The target was a ferredoxin from Paenibacillaceae: MHNGNRTEWFWKTIQRANSDREKLKDVLWNFELDELISFQEEFVDFSIELQDQPYTDYMEESEDGIEDIANWVVSKGKAFYDEILRNPQSLPRSVNLLSHEILYGVADEVCFEKYRKSTEVY

The starting binder was this nanobody: QVQLQESGGGLVQAGGSLRLSCAASGSISSFSILGWYRQAPGKEREFVAAIAGRRITFYADSVKGRFTISRDNAKNTVYLQMNSLKPEDTAVYYCAVSRTGDFDFDYWGQGTQVTVSS

Backbone model:
Amino acid sequence: MHNGNRTEWFWKTIQRANSDREKLKDVLWNFELDELISFQEEFVDFSIELQDQPYTDYMEESEDGIEDIANWVVSKGKAFYDEILRNPQSLPRSVNLLSHEILYGVADEVCFEKYRKSTEVY
Amino acid sequence: QVQLQESGGGLVQAGGSLRLSCAASGSISSFSILGWYRQAPGKEREFVAAIAGRRITFYADSVKGRFTISRDNAKNTVYLQMNSLKPEDTAVYYCAVSRTGDFDFDYWGQGTQVTVSS
């Protein structure tokens, strides 16, 4: 786990995944338990920012759908995330056809496969 | 203290489907992991599926693609949808919950029998 620039490390890791869950698994497989937990913590922190107004005003979704859109935006990388912060009207109304690009939970999948644990960060 | 009660078991032909339910006496949102285990006669209890948080799921290799775990916090219930059932799926199925992410389950249901005939 790097402690000096956790945000930079997070977004670099997301970029390496290229919105592909299997690529993210490959990247995270080399992470220790504390790094898997830290990655999931950053993911949730960025995602939660989008799960409130004004961003939810542009979504036609249930609570589950709102979470899916937010997680998808995080999964697309820092440049796209920052664009949404500036221009929330660019949010899609739904990501049903893009759900395979959502990287949320991959850290827990790796954590289970390697350590038989959950990150306990949801 | 929480009590868990499974239902939905029964006899089904190979290739069929069943949906198991596990009703909890307390709020399931207070638990980190909710899971299903099964035990066939003469065998050790084995992991089937689990759900962590709201939507993070885990499956044993033997059931991936055939079984789906879900939860409904409003009904205090966890579900196991079992499709494409095989005779090897015959077992008593147990619901379990854990307060931690260690897959070390604190509370167990009494079990429901699933029998898959050829």
């Amino acid at each position: 786990m790097h402690n000096g620039n956790r945000t930079e490390w997070f977004w670099k890791t997301i970029q390496r995944a290229n919105s592909d869950r299997e690529k993210l698994k490959d990247v995270l497989w080399n992470f220790e338990l504390d790094e898997l937990i830290s990655f999931q913590e950053e993911f949730v922190d960025f995602s939660i920012e989008l799960q409130d107004q004004p961003y939810t005003d542009y979504m036609e979704e249930s609570e589950d759908g709102i979470e899916d859109i937010a997680n998808w935006v995080v999964s697309k990388g820092k440049a796209f995330y920052d664009e949404i912060l500036r221009n929330p009207q660019s949010l899609p109304r739904s990501v049903n056809l893009l759900s395979h690009e959502i990287l949320y939970g991959v850290a827990d999948e790796v954590c289970f496969e390697k350590y038989r644990k959950s990150t306990e960060v949801y | 203290q929480v009590q868990l009660q499974e239902s939905g078991g029964g006899l089904v032909q190979a290739g069929g489907s069943l949906r198991l339910s596990c009703a909890a006496s307390g709020s399931i949102s207070s638990f980190s992991i909710l899971g299903w285990y099964r035990q066939a006669p003469g065998k050790e209890r084995e992991f089937v599926a689990a759900i962590a948080g709201r939507r993070i799921t885990f499956y044993a290799d033997s059931v991936k693609g055939r079984f789906t775990i879900s939860r409904d916090n409003a009904k205090n219930t966890v579900y196991l949808q079992m499709n494409s059932l095989k005779p090897e799926d015959t077992a008593v199925y147990y619901c379990a919950v854990s307060r931690t992410g260690d897959f070390d389950f604190d509370y167990w249901g009494q079990g429901t029998q699933v029998t898959v005939s050829s």

Residues are numbered sequentially along each chain, with no antibody scheme. Every structure and outcome here was computed, and none was measured.

The site combined an acidic helical patch, target D64, E67 and D68, with a surface running from Y104 to the C-terminal Y122. The binder's CDR2 began with R54 and R55 salt-bridged to the acids, A52 against target Y122, I56 among target Y104, G105, D108 and Y122, and F58 on target D108 and F112. In CDR3, F103 also met target F112, while D102 paired with target K117 but lay near the like-charged E120.

The first step checked F58→Y/D102→E/F103→P in silico, and it looked like a large downgrade. No reliable pose emerged. Both binder phenylalanines had rested on target F112, so adding a hydroxyl to one and trading the other for proline may have spoiled that hydrophobic contact.

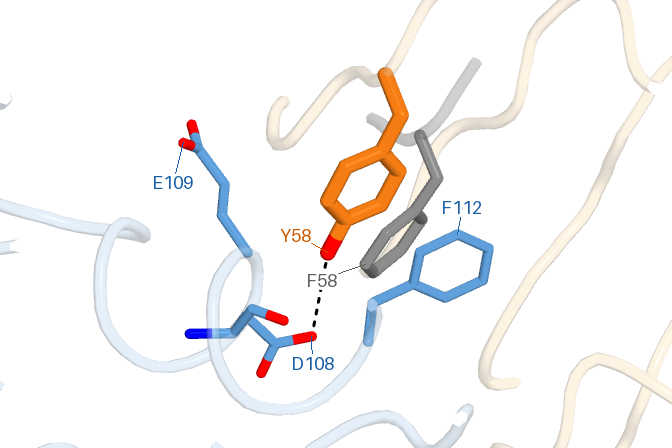
F58→Y beside target D108, E109 and F112, with the old side chain gray, the new one orange and target residues blue, as in all the close-ups. Only one of the repeated predictions is pictured each time, with dashes for its possible hydrogen bonds; the discussion ignores those that don't recur across predictions.

When A52→S/G53→I/D102→S was modeled, the complex was stabilized, and this became the best design so far. Binder S52 still lay against target Y122, which I53, like the glycine, only grazed. Binder S102 gave up the salt bridge to target K117 but also removed a negative charge beside E120, plausibly a worthwhile trade. Binder R54 lost its bridge to target D64 and settled against Y104 and Y122. No single replacement could be credited.

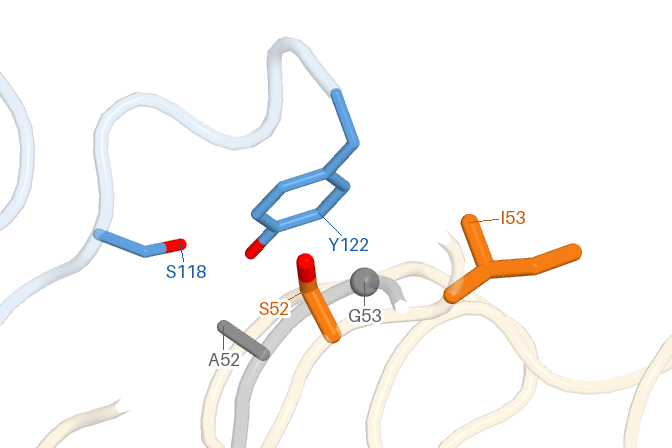
A52→S and G53→I with target S118 and Y122.

What S32→L/S52→L/S102→K did to predicted binding was weaken it sharply. The pose shifted. Binder L52 still met target Y122 and K102 lay against target E120, but L32 barely reached Y122, and binder R54 left both target tyrosines. Two leucines may have crowded a space that suited serines.

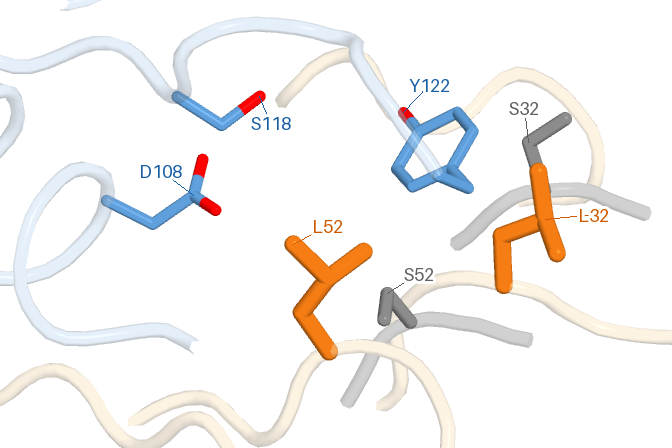
S52→L and S32→L with target D108, S118 and Y122.

The S52→T/R55→K/F58→Y replacements severely compromised predicted affinity, leaving no dependable pose. Binder R55 had bridged target D64, E67 and D68 while hydrogen-bonding to the D64 backbone. Lysine keeps the charge but lacks arginine's broad guanidinium group, and perhaps could not serve so many partners. Tyrosine at binder position 58 had also appeared in an earlier loss.

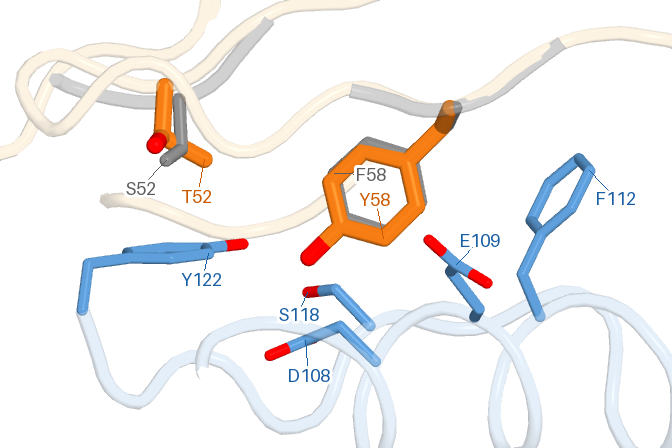
F58→Y and S52→T, laid onto the earlier pose, with target D108, F112 and Y122.

Checked in silico, R55→A/Y59→F/G101→E looked like a downgrade. Binder A55 made no lasting contact, abandoning the acidic patch, and the pose moved. Binder G101 had hydrogen-bonded through its backbone to target S118 and Y122; E101 bonded to S118 but brought its charge near target D108. Binder F59, like the tyrosine, only brushed target F112.

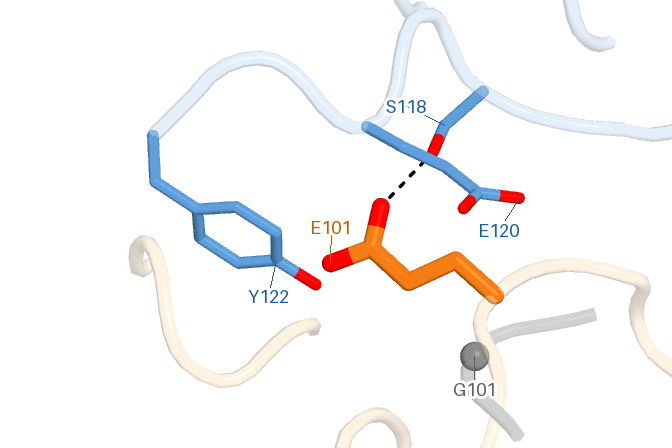
G101→E, with the old binder laid onto the new pose, beside target S118, E120 and Y122.

When R55→K/I56→Q/Y59→L was modeled, the complex was greatly destabilized and had no trustworthy pose. Besides losing the arginine, the binder now carried a polar amide where I56 had nestled between target Y104 and Y122, probably a poor match for those rings.

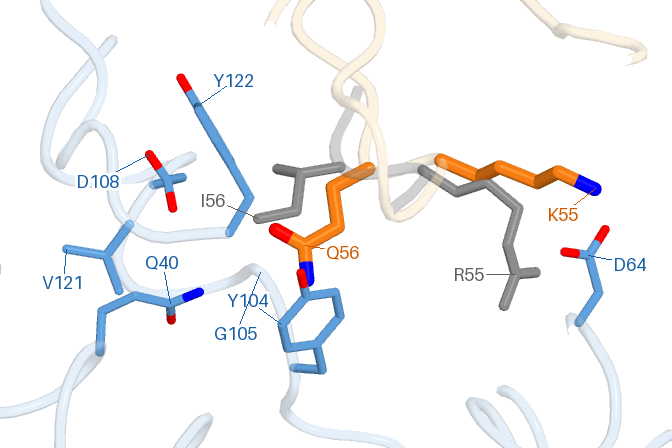
I56→Q and R55→K, laid onto the earlier pose, with target D64, Y104, D108 and Y122.

The predicted effect of S32→E/G101→K/S102→Y was much weaker binding, with no clear placement on the target. All three put large side chains where small binder residues had bordered the target's tail, from S118 to Y122. Crowding was a plausible cause.

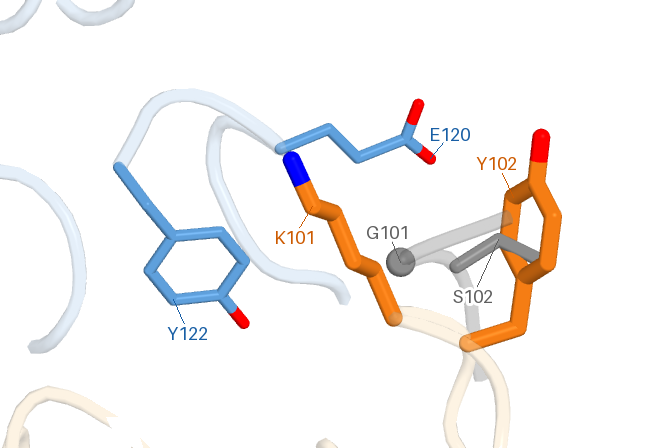
G101→K and S102→Y with target E120 and Y122.

The S32→K/I33→E/R55→I replacements badly compromised modeled affinity, and the pose became uncertain. Isoleucine could not reproduce binder R55's salt bridges, and CDR1 gained two charges where a serine and an isoleucine had bordered target Y122.

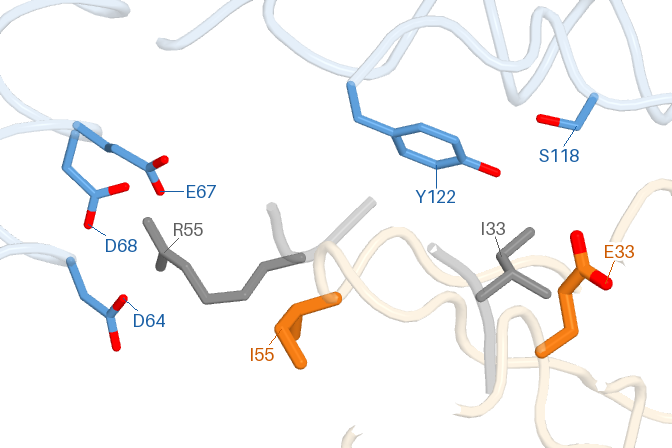
R55→I and I33→E with target D64, E67, D68 and Y122.

Checked in silico, S32→Y/R54→Y/F103→S looked like a major downgrade, without a credible pose. Binder R54 had lain along target E67, Y104 and Y122, hydrogen-bonding to Q51 and the Y122 backbone. A stiff, neutral ring may have been unable to follow that path, while serine at binder position 103 offered little to cover target F112.

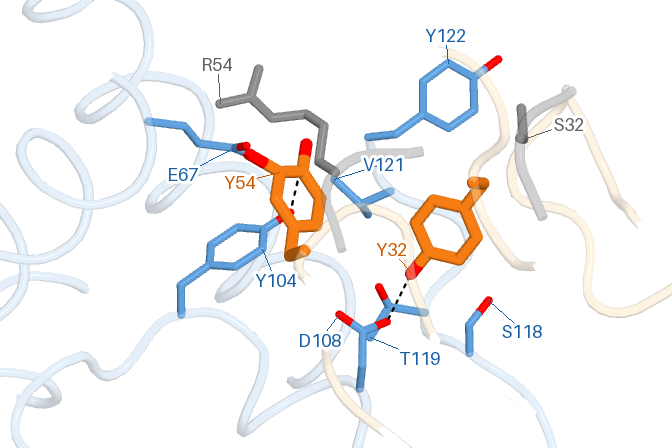
R54→Y and S32→Y with target E67, Y104 and Y122.

When I33→T/R54→D/S102→Y was modeled, the complex was strongly destabilized, and no firm pose was found. Aspartate at binder position 54 shortened the side chain and reversed its charge beside target E67, which would be expected to repel it. The other replacements altered only glancing contacts, though tyrosine added considerable bulk.

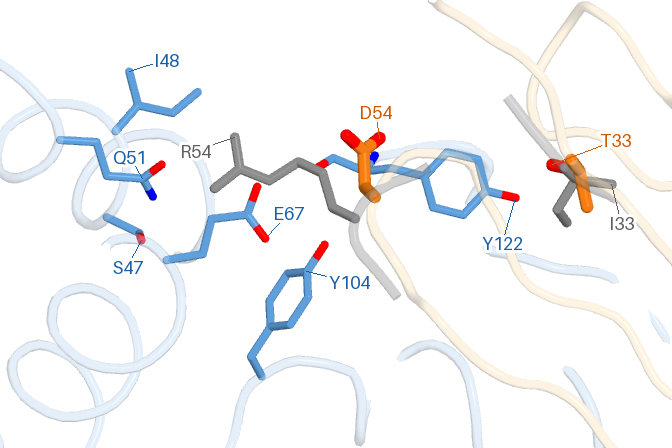
R54→D and I33→T, laid onto the earlier pose, with target Q51, E67, Y104 and Y122.

What I53→P/R54→K/F103→L did to predicted binding was strengthen it, and this became the best design so far. Binder K54 retained the contacts with target E67, Y104 and Y122 and added a salt bridge to E67, though the bond to Q51 went. Binder L103 reached target K117 and S118 as well as F112, the only partner of the outgoing phenylalanine. Binder P53 made no steady contact but may have stiffened CDR2. Their separate contributions remained unknown.

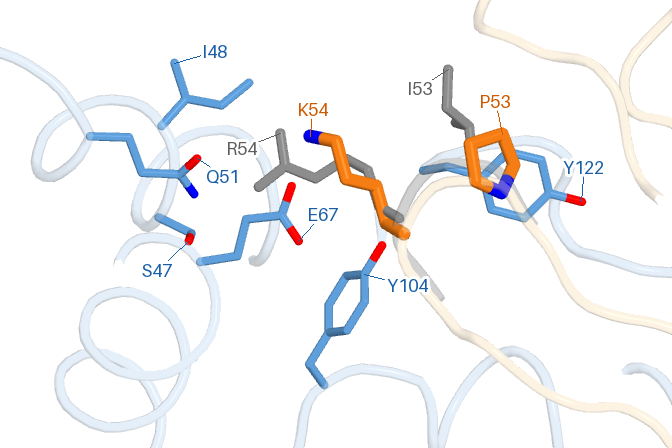
R54→K and I53→P with target Q51, E67, Y104 and Y122.

The I56→L/Y59→K/T100→S replacements compromised predicted affinity. Binder L56 kept the isoleucine's partners, target Y104, G105, D108 and Y122. Binder position 59 still only skimmed target F112, and position 100 still had no steady partner. The contacts did not explain this loss.

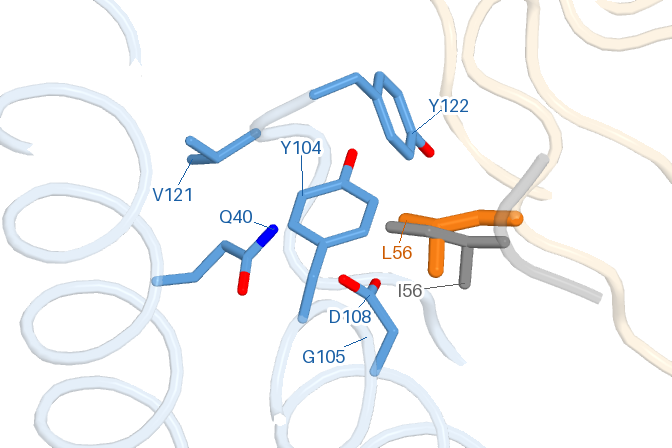
I56→L with target Y104, G105, D108 and Y122.

Checked in silico, R55→H/I56→Y/L103→F looked like a steep downgrade, with no reliable pose. Histidine is shorter than arginine and mostly neutral, an unlikely substitute among the target's acids. Tyrosine may have overfilled the space at binder position 56, and the phenylalanine undid the leucine that had reached target K117 and S118.

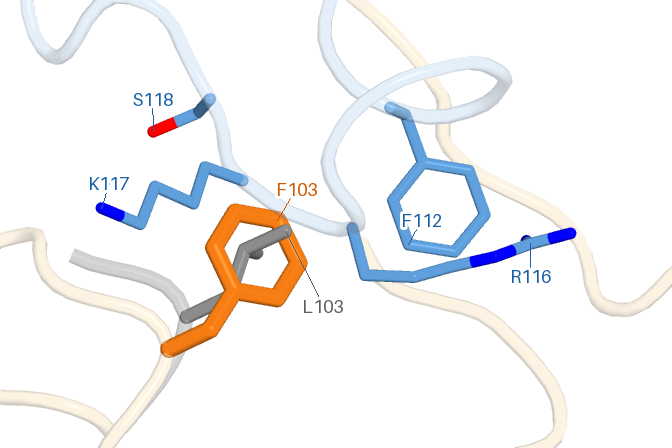
L103→F, laid onto the earlier pose, with target F112, R116, K117 and S118.

When S52→D/K54→R/F58→T was modeled, the complex was heavily destabilized and lacked a convincing pose. Arginine had been tolerated at binder position 54, so the other replacements were likelier causes. Aspartate put a charge where the serine had met target Y122, and threonine removed the ring that had spanned target D108, F112 and S118.

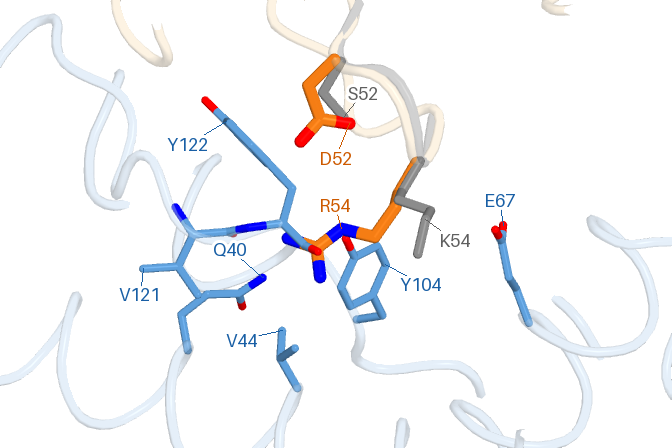
K54→R and S52→D, laid onto the earlier pose, with target E67, Y104 and Y122.

The computed effect of K54→I/S102→D/L103→F was far weaker binding, with the pose unresolved. Isoleucine could not form binder K54's bridge to target E67, and aspartate returned a negative charge to the position near target E120. Both D102 and F103 had been in the starting binder, so neither ruled out a pose by itself.

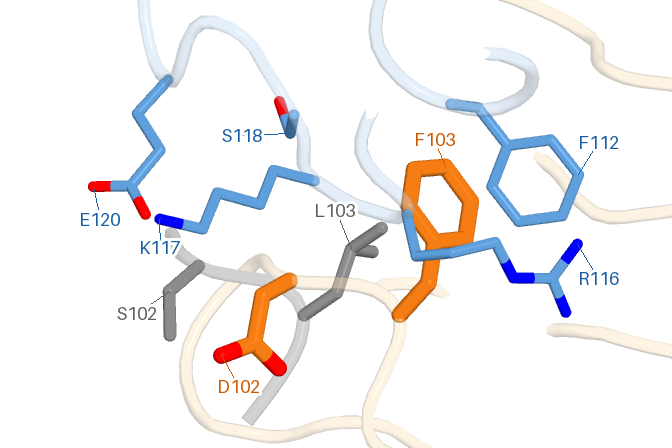
L103→F and S102→D with target F112, K117, S118 and E120.

The S52→A/I56→L/T100→S replacements boosted predicted affinity, giving a new best design so far. Binder A52 stayed against target Y122, and P53 joined it. Binder L56 kept target G105, D108 and Y122 but left Y104, S100 had no steady contact, and K54 lost its salt bridge. The same leucine and serine had lost when paired with Y59→K, suggesting that alanine helped, that lysine had hurt, or both.

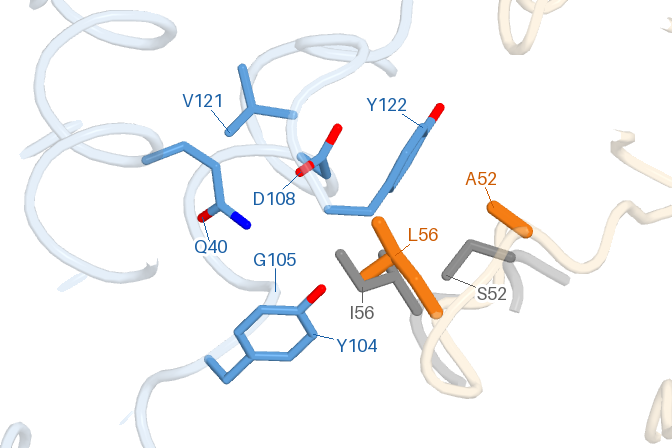
I56→L and S52→A with target Y104, G105, D108 and Y122.

Checked in silico, R55→Y/Y59→I/L103→H looked like a severe downgrade, and no dependable pose remained. Tyrosine offered the target's acids no positive charge, and histidine put a polar ring where binder L103 had covered target F112. Either could have undermined the interface.

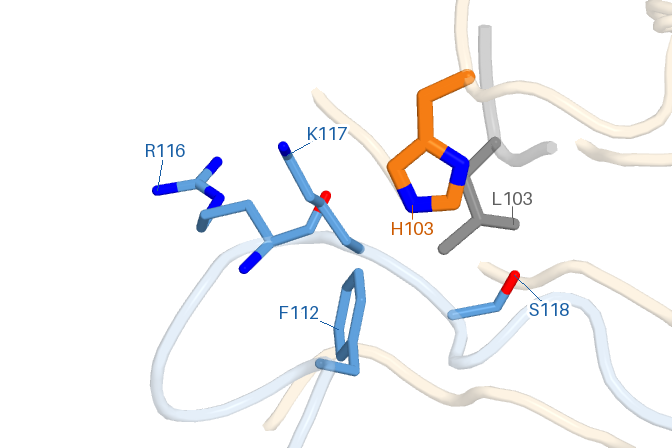
L103→H, laid onto the earlier pose, with target F112, R116, K117 and S118.

When R55→V/Y59→E/S102→N was modeled, the complex was greatly destabilized, with no clear pose. Valine could make none of binder R55's salt bridges, glutamate added a negative charge near target F112, and asparagine enlarged the residue resting on target E120.

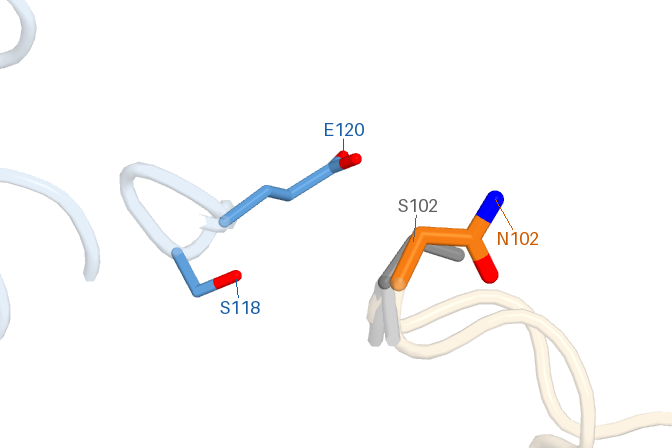
S102→N, laid onto the earlier pose, with target S118 and E120.

The best design overall was the one reached through S52→A/I56→L/T100→S: QVQLQESGGGLVQAGGSLRLSCAASGSISSFSILGWYRQAPGKEREFVAAIAPKRLTFYADSVKGRFTISRDNAKNTVYLQMNSLKPEDTAVYYCAVSRSGSLDFDYWGQGTQVTVSS

It differed from the start by G53→P/R54→K/I56→L/T100→S/D102→S/F103→L and was predicted to bind far better, with a confidently modeled interface. The framework contributed too, with binder F47 on target F112 and binder K64 salt-bridged to target E113.

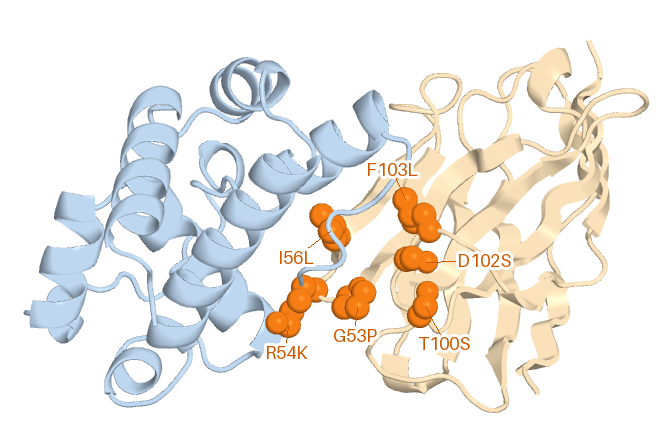
The whole final complex, with the target pale blue, the binder pale orange and side chains that differ from the start as orange spheres.

Since replacements always came in groups, the lessons were inferences. Most consistently, the predictions favored arginine at binder position 55, facing target D64, E67 and D68; every variant without it lost, even those with lysine. At binder position 54 they favored a long, positive side chain, lysine in the best design, lying along target E67, Y104 and Y122.

Around target Y122, the predictions favored a small binder residue at 52, alanine or serine, with proline at 53 and leucine or isoleucine at 56. Over target F112 they favored binder F58 and a hydrophobic residue at 103, leucine in the best design. Along the target's tail, they favored binder G101 for its backbone hydrogen bonding and a small, neutral serine at 102.

What the predictions suggested avoiding in the binder was bulk or charge at 32, 52, 101 and 102, polar side chains at 56, 58 and 103, replacing Y59 despite its slight contact, and above all giving up the positive charges that faced the target's acidic patch.